# Design review of a nanobody against bacterial ribosomal protein uL22

A methionine on an exposed helix sits at the center of this site on uL22, a protein of the bacterial large ribosomal subunit. Hydrophobic residues adjoin it, with charged and polar side chains around them and a strand alongside.

Target sequence: MAQDLNQDRSALAQGTLIRSSTRKLNLVAEQIRGMHVTRALDVLANSKRRVAKEVRKVLMSAIANAENNHNLDVDRLSVAEACVGRAFVMKRFHARGRSRSGKIWKEFSKLRLVVTEKEGA

Starting nanobody: EVQLVESGGGLVQAGGSLRLSCAASGFQIKKGPVTWYRQAPGKEREWVAAIVSRRLTLYADSVKGRFTISRDNSKNTVYLQMNSLKPEDTAVYYCNVLKTQGGIPLDDYWGQGTQVTVSS

Predicted structure:
């Protein structure tokens, strides 16, 4: 019922090919879940995790989508969803057949961010 | 085809100012985040300033209070006003545009870079 109004007050962004494990990506996603977007951007900018730069790009895309395509107030945006999933794994140098997978894979993960406009604090 | 052309770099004395420009074609600069990066020789490229939305600009701690990012939508250009320049600001400065569609980042686009050199 009220979910339609929340969809009108929300904006989505997705990172579909992030070169990171889901575990590492989720540690960062978890950290920003629920934060106001300005604080989340600050946290990501100061993070020592390499994947935080990719999360920051996705969050910036969500904020831009919110303002440009949904006419939302950036000052009132919070991270409502920060969900991580496995995109795919690309095996590197499987040519010899001795070790099919080894421990050197190119893992790609996906990230779904939803920012939503909240009334008041 | 998105193209970005940086300009405005040069040699300047410490304490001086420069204004960098990033002119875009094939993309309306107002439609996505624009970020300035810099890379000094032998160092990793680092984030400097971003304009994420009409009202949201961000700065790295090392440049807060000295640099100002802005854009002129009529010229499809983003600027970086750099004041109180220090030798540590010496680097190639790159403009990055994150092209998105409905919140999905499609591609990063980079310019060729413009050299900024700050002498003592």
């Amino acid at each position: 019922m009220a979910q339609d109004l929340n969809q009108d007050r929300s904006a989505l962004a997705q990172g579909t090919l992030i070169r990171s494990s889901t575990r590492k990506l989720n540690l960062v996603a978890e950290q920003i879940r629920g934060m106001h977007v300005t604080r989340a951007l600050d946290v990501l900018a100061n993070s020592k995790r390499r994947v935080a730069k990719e999360v920051r790009k996705v969050l910036m895309s969500a904020i831009a989508n919110a303002e440009n395509n949904h006419n939302l107030d950036v000052d009132r945006l919070s991270v409502a969803e920060a969900c991580v999933g496995r995109a795919f794994v690309m095996k590197r140098f499987h040519a010899r057949g001795r070790s099919r997978s080894g421990k050197i894979w190119k893992e790609f993960s996906k990230l779904r961010l939803v920012v939503t406009e909240k009334e008041g604090a | 085809e998105v193209q970005l052309v940086e300009s405005g770099g040069g040699l300047v004395q410490a304490g001086g100012s420069l204004r960098l420009s990033c002119a875009a074609s094939g993309f309306q600069i107002k439609k996505g985040p624009v970020t300035w990066y810099r890379q000094a020789p032998g160092k990793e490229r680092e984030w400097v300033a971003a304009i994420v939305s009409r009202r949201l600009t961000l700065y790295a701690d090392s440049v807060k209070g000295r640099f100002t990012i802005s854009r002129d939508n009529s010229k499809n250009t983003v600027y970086l006003q750099m004041n109180s320049l220090k030798p540590e600001d010496t680097a190639v400065y790159y403009c990055n545009v994150l092209k998105t569609q409905g919140g999905i980042p499609l591609d990063d686009y980079w310019g060729q870079g413009t050299q900024v050199t700050v002498s003592s």

None of these binders has been made or assayed, so all structures and outcomes are predictions. Residues are numbered sequentially along each chain, without an antibody numbering scheme.

At the start, the binder's CDR1 lies over that methionine, target Met60, and reaches target Asn68. CDR2 covers target Leu41, Ile63 and Glu67, while CDR3 runs from target Lys57 to the strand at Gln14. Each trial makes two substitutions in the binder and is compared with the best design so far.

1. CDR3 receives tyrosine in place of Gly103 and asparagine in place of Asp108. The glycine shares a backbone hydrogen bond with target Gln14, and the aspartate forms a salt bridge with target Lys57. The pair is predicted to be harmless but no improvement, and is not kept. Both interactions disappear, while Tyr103 meets target Leu12 and binder Pro33 gains target Ser61, so new packing may offset the losses.

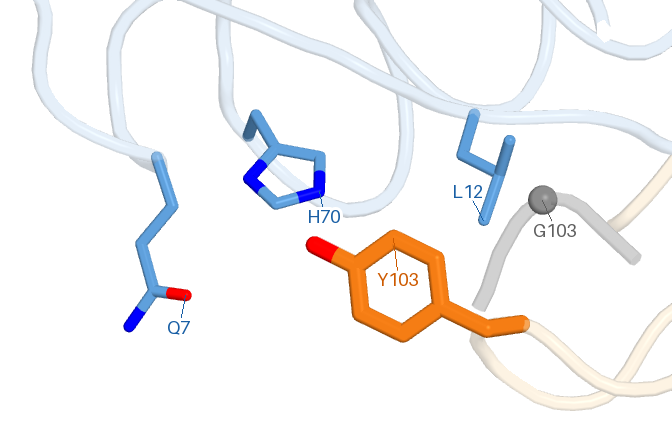
Tyrosine (orange) in place of Gly103 (gray) near target Gln7, Leu12 and His70 (blue), with the old binder laid onto the new pose. Dashes in these pictures mark polar contacts in a single prediction; the text counts only contacts that most of the models share.

2. CDR2 takes phenylalanine in place of Ala50, which grazes target Met60, and arginine in place of Ser53, which rests against target Glu67. The variant comes out behind in the prediction. Phe50 reaches target Leu41 and Met60, but Arg53 hardly meets Glu67, the binder shifts, and its Val52 loses Met60. The added bulk may disturb how CDR2 sits.

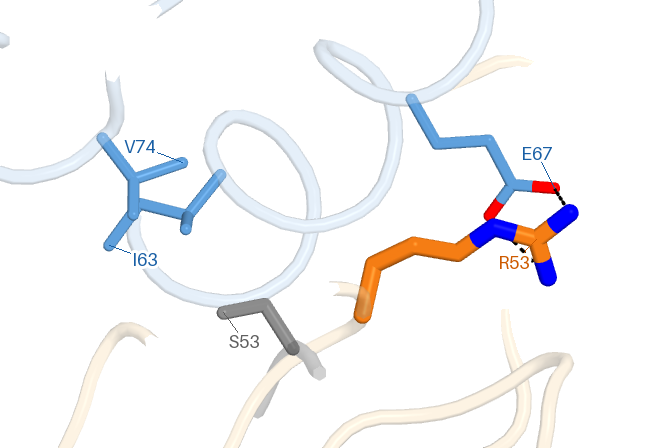
Arginine in place of Ser53, with target Ile63, Glu67 and Val74.

3. This trial puts arginine in place of Val52, which contacts target Met60 and Ile63 from CDR2, and threonine in place of Pro105, which skims target Gln14 and Ser61 from CDR3. The result is computed to be strongly unfavorable. No reliable binding arrangement emerges. A long, charged side chain plausibly fits poorly on the hydrophobic patch, though the proline's loss may also matter.

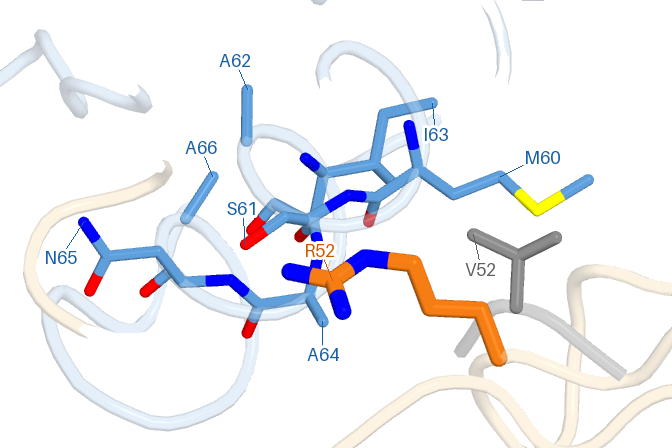
Arginine in place of Val52, laid onto the earlier design's pose beside target Met60, Ile63 and Ala64.

4. Phenylalanine in place of Gly103 and leucine in place of Asp108 alter the partners of target Gln14 and Lys57. This design is predicted to bind more weakly. Phe103 keeps the backbone bond and lies against target Leu12 and Gln14, while Leu108 touches Lys57 without pairing its charge. Trial 1 loses the same salt bridge harmlessly, so the contacts do not fully explain the decline.

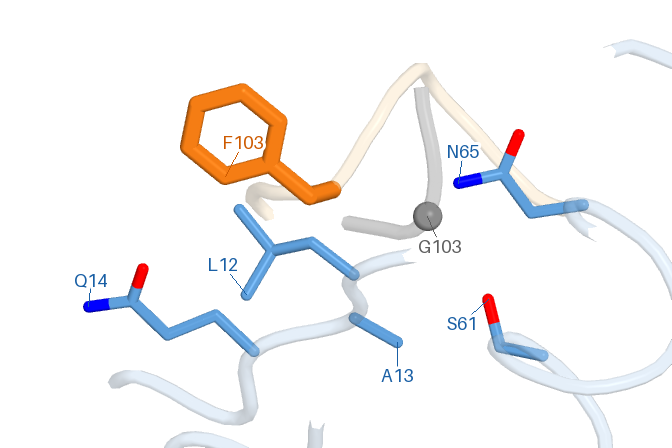
Phenylalanine in place of Gly103, with target Leu12, Ala13 and Gln14.

5. CDR2 gets glutamine in place of Leu56, which contacts target Ile63 and Val74, and methionine in place of Leu58, which contacts target Leu41. Predicted binding is about unchanged, and the starting design stays. Gln56 hydrogen-bonds to target Thr38 and Asp75, and Met58 spans target Thr38, Leu41 and Asp42. These gains may only balance the packing lost at target Ile63 and Ala64.

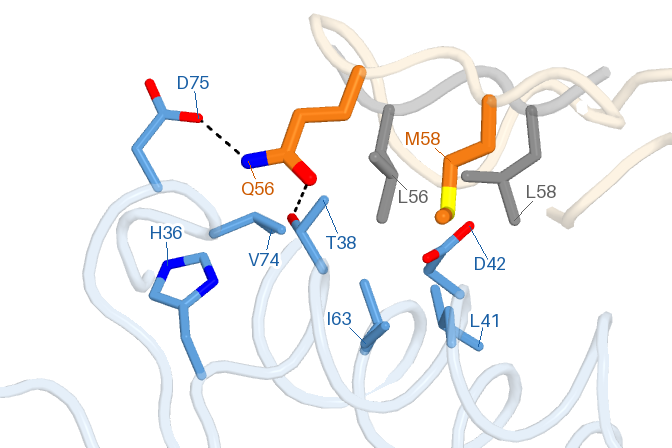
Glutamine in place of Leu56 and methionine in place of Leu58, with target Thr38, Leu41, Asp42, Ile63 and Asp75.

6. Glycine goes in place of Lys31 in CDR1, and aspartate in place of Leu98 in CDR3. The lysine only brushes target Asn68, and the leucine leans on target Lys57. The pair is predicted to stabilize the complex and is carried forward. The Gly31 backbone bonds to Asn68, and Asp98 takes over the Lys57 salt bridge from binder Asp108. Binder Ser53 also gains a hydrogen bond to target Glu67. Backbone freedom and charge pairing may both contribute, but the trial cannot separate them.

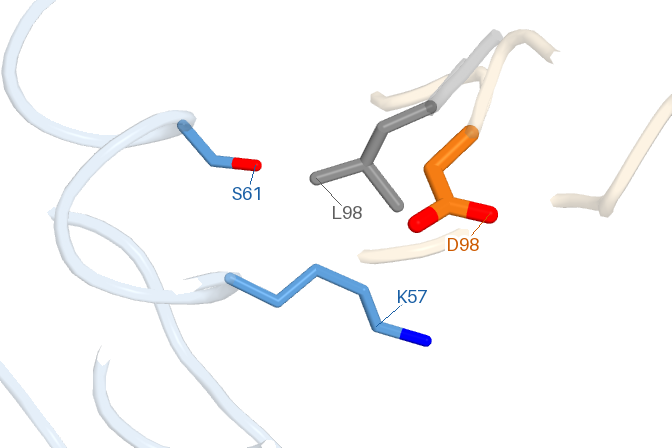
Aspartate in place of Leu98, with target Lys57 and Ser61.

7. The substitutions are threonine in place of Ser53, which hydrogen-bonds to target Glu67, and glutamate in place of Asp108, now without a lasting target contact. The variant comes out ahead in the prediction and becomes the best design so far. Thr53 gives up the hydrogen bond but fits against target Ile63 and Glu67, and Glu108 joins Asp98 in pairing with target Lys57. The extra methyl group, the longer acid's reach, or both could be responsible.

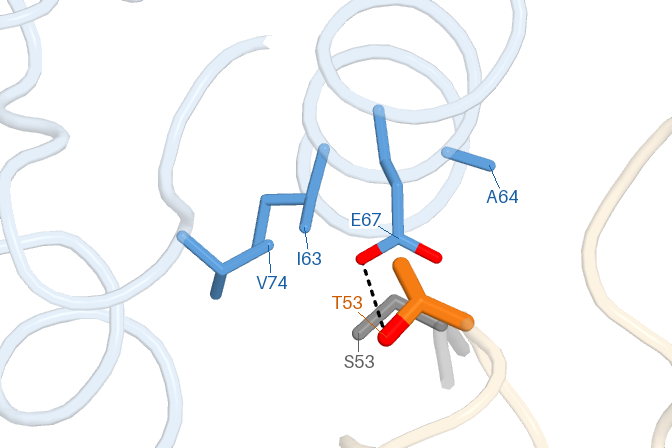
Threonine in place of Ser53, with target Ile63, Ala64 and Glu67.

8. Histidine in place of Arg55 changes a CDR2 residue with no consistent partner, and isoleucine in place of Pro105 changes one lying against target Gln14 and Thr16. The effect is computed to be neutral, and neither is kept. His55 hydrogen-bonds to target Glu67. Ile105, which has the amide hydrogen that proline lacks, bonds to the Gln14 backbone and touches target Val58 and Ser61. Binder Gly31 loses its bond to target Asn68, perhaps canceling these gains.

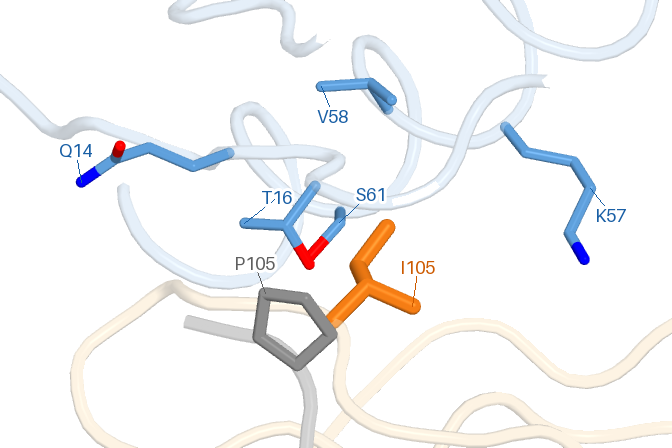
Isoleucine in place of Pro105, with target Gln14, Thr16, Val58 and Ser61.

9. Serine in place of Gln28 in CDR1 accompanies histidine in place of Arg55. Neither original residue holds a contact with the target. The variant comes out level in the prediction and is set aside. Ser28 stays unengaged and His55 only grazes target Glu67, suggesting that both positions are peripheral.

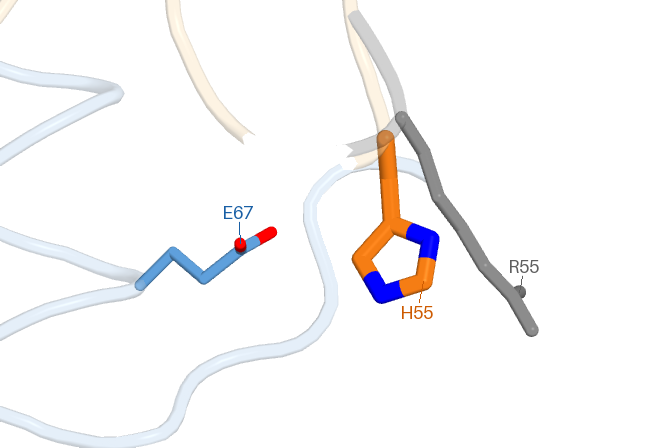
Histidine in place of Arg55, with target Glu67.

10. The binder takes isoleucine in place of Gly32, which lightly touches target Ala64 and Asn68 from CDR1, and tryptophan in place of Asp98, a salt-bridge partner of target Lys57. Together they are predicted to be harmful. Trp98 contacts the lysine without matching its charge, Ile32 finds no partner, and binder Lys30 loses its backbone bond to Asn68. Either lost polar interaction could account for the cost.

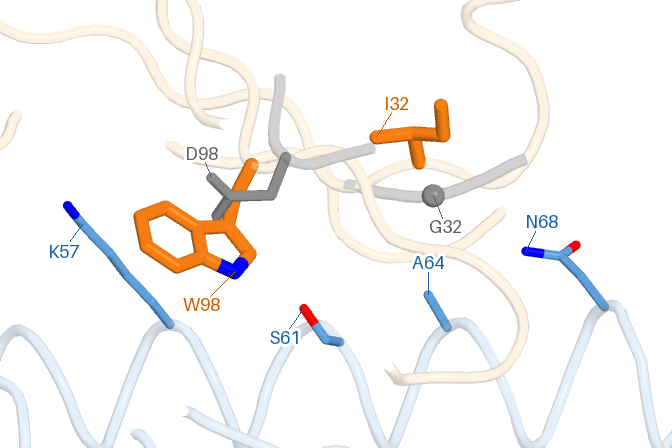
Tryptophan in place of Asp98 and isoleucine in place of Gly32, with target Lys57, Ser61, Ala64 and Asn68.

11. Isoleucine stands in place of Thr35, a CDR1 residue in marginal contact with target Met60, and proline in place of Leu56, which rests on target Ile63. The design falls far behind in the prediction. Its placement is too uncertain for contacts to be read. Proline may distort CDR2, although a contribution from the isoleucine cannot be excluded.

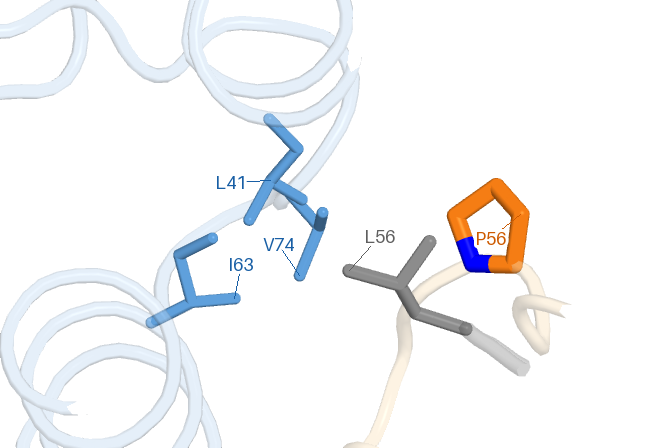
Proline in place of Leu56, laid onto the earlier design's pose near target Leu41, Ile63 and Val74.

12. Histidine goes in place of both Pro33, which covers target Met60, Ser61 and Ala64, and Ile104, which lies against target Gln14. This is predicted to destabilize the complex greatly. His33 retains only Met60, and His104 scarcely reaches Gln14. Binder Gly31 loses its hydrogen bond, Asp98 its salt bridge and Leu58 its contact with Met60. Such scattered losses suggest that the compact proline, the isoleucine or both help seat the binder.

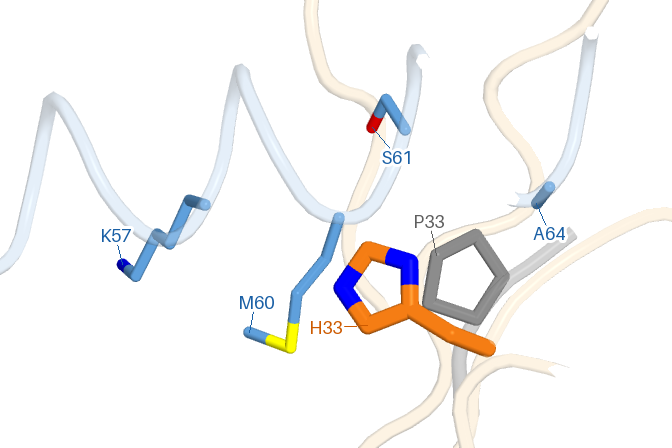
Histidine in place of Pro33, with target Lys57, Met60, Ser61 and Ala64.

13. This trial has valine in place of Gly32, beside target Ala64 and Asn68, and isoleucine in place of Leu56, on target Ile63. The variant is predicted to bind more weakly. Ile56 trades Ile63 for target Val74, Val32 makes no lasting contact, and binder Lys30 again loses its bond to Asn68. The repeat suggests that a side chain at position 32 alters the CDR1 backbone.

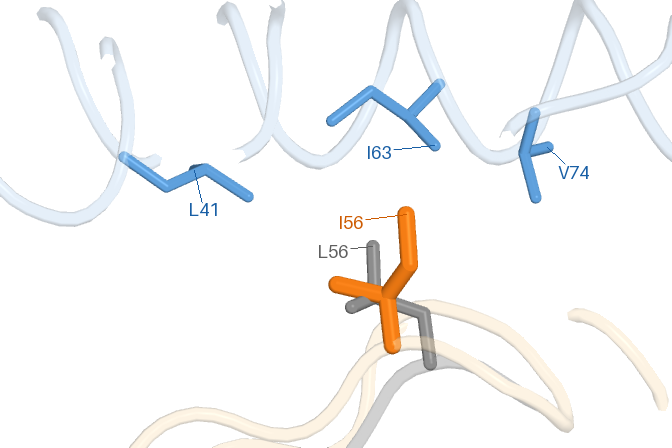
Isoleucine in place of Leu56, with target Leu41, Ile63 and Val74.

14. Asparagine in place of Gly32 and tryptophan in place of Leu56 revisit those neighbors of target Asn68 and Ile63. The combination is computed to be highly unfavorable. Trp56 spreads over target Thr38, Ile63 and Val74, and binder Arg54 gains a salt bridge with target Glu67. However, Asn32 is unengaged, the Lys30 bond is lost, and binder Pro105 leaves target Thr16. A disturbed CDR1 may contribute, but the contacts do not explain the size of the drop.

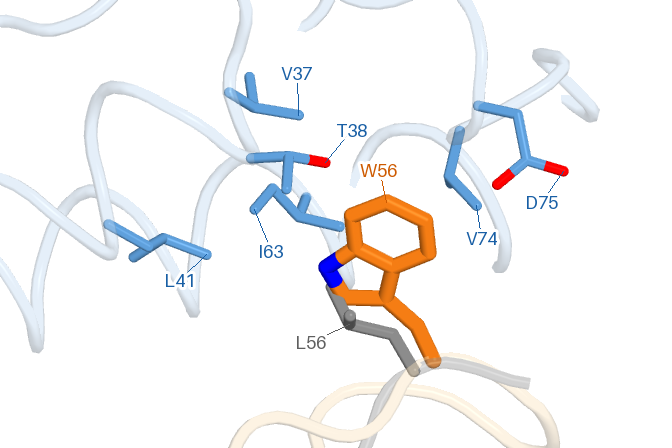
Tryptophan in place of Leu56, with target Thr38, Ile63 and Val74.

15. Phenylalanine goes in place of Leu58, which contacts target Leu41 and Met60, and arginine in place of Gly103, the backbone partner of target Gln14. The pair is predicted to be very harmful. No dependable model of the complex results. Crowding at the hydrophobic patch and a poorly placed charge by the strand are both possible causes.

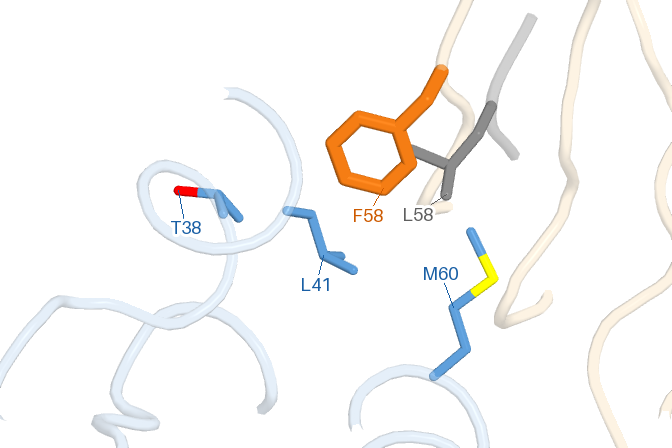
Phenylalanine in place of Leu58, with target Thr38, Leu41 and Met60.

16. The binder receives threonine in place of Gly32, next to target Ala64 and Asn68, and glycine in place of Asp98, which pairs with target Lys57. It comes out behind in the prediction. Neither new residue holds a contact, binder Lys30 and Gly31 both lose their bonds to Asn68, and binder Pro105 leaves target Thr16. New salt bridges from binder Arg54 and Arg55 to target Glu67 and Asp73, respectively, apparently fail to compensate.

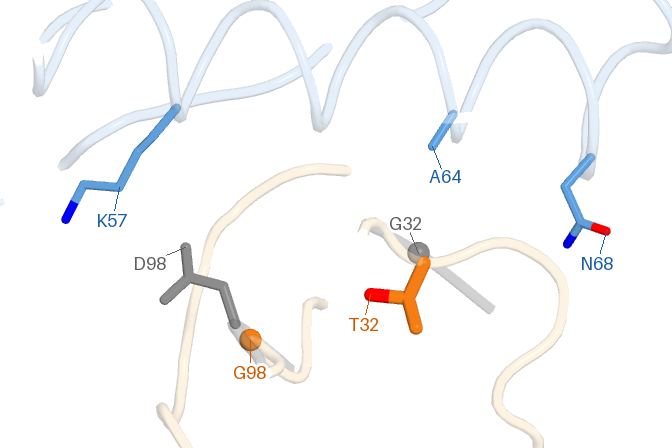
Threonine in place of Gly32 and glycine in place of Asp98, with target Lys57, Ala64 and Asn68.

The best design overall comes from trial 7 and carries Gly31, Thr53, Asp98 and Glu108. It is predicted to bind much more tightly than the start, with a confidently modeled interface.

Final nanobody: EVQLVESGGGLVQAGGSLRLSCAASGFQIKGGPVTWYRQAPGKEREWVAAIVTRRLTLYADSVKGRFTISRDNSKNTVYLQMNSLKPEDTAVYYCNVDKTQGGIPLDEYWGQGTQVTVSS

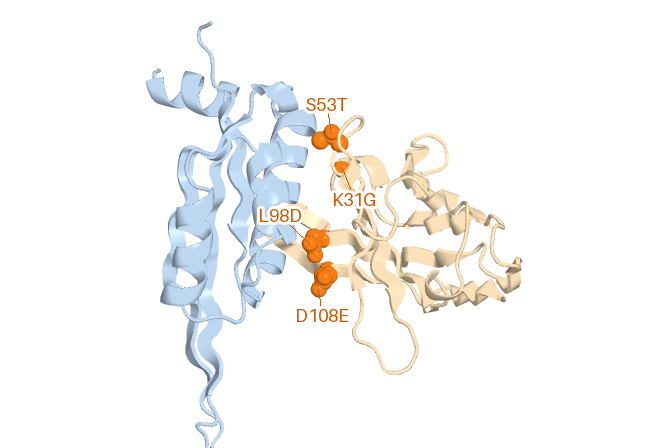
The final complex, with the target pale blue, the binder pale orange and the side chains that differ from the start as orange spheres.

Against this target, the predictions favor modestly sized side chains over the hydrophobic patch of Leu41, Met60 and Ile63, supplied by binder Pro33, Val52, Thr53, Leu56 and Leu58. They favor acids at binder positions 98 and 108 facing target Lys57, although each arrives alongside another substitution. Backbone hydrogen bonds line the rim, from binder Lys30 and Gly31 to target Asn68, Arg54 to target Glu67, Gly102 to target Asn65, and Gly103 to target Gln14. Framework Trp47 of the binder rests against target Arg56.

The predictions also favor keeping binder Gly32, since every variant that replaces it loses the Lys30 bond and falls behind. With the caution that all substitutions come in pairs, they argue against histidine at binder position 33, arginine at 52, proline at 56, and aromatic bulk at 50, 56 or 58. Binder positions 28 and 55 appear tolerant, and added contacts offer little predicted benefit when existing ones are lost.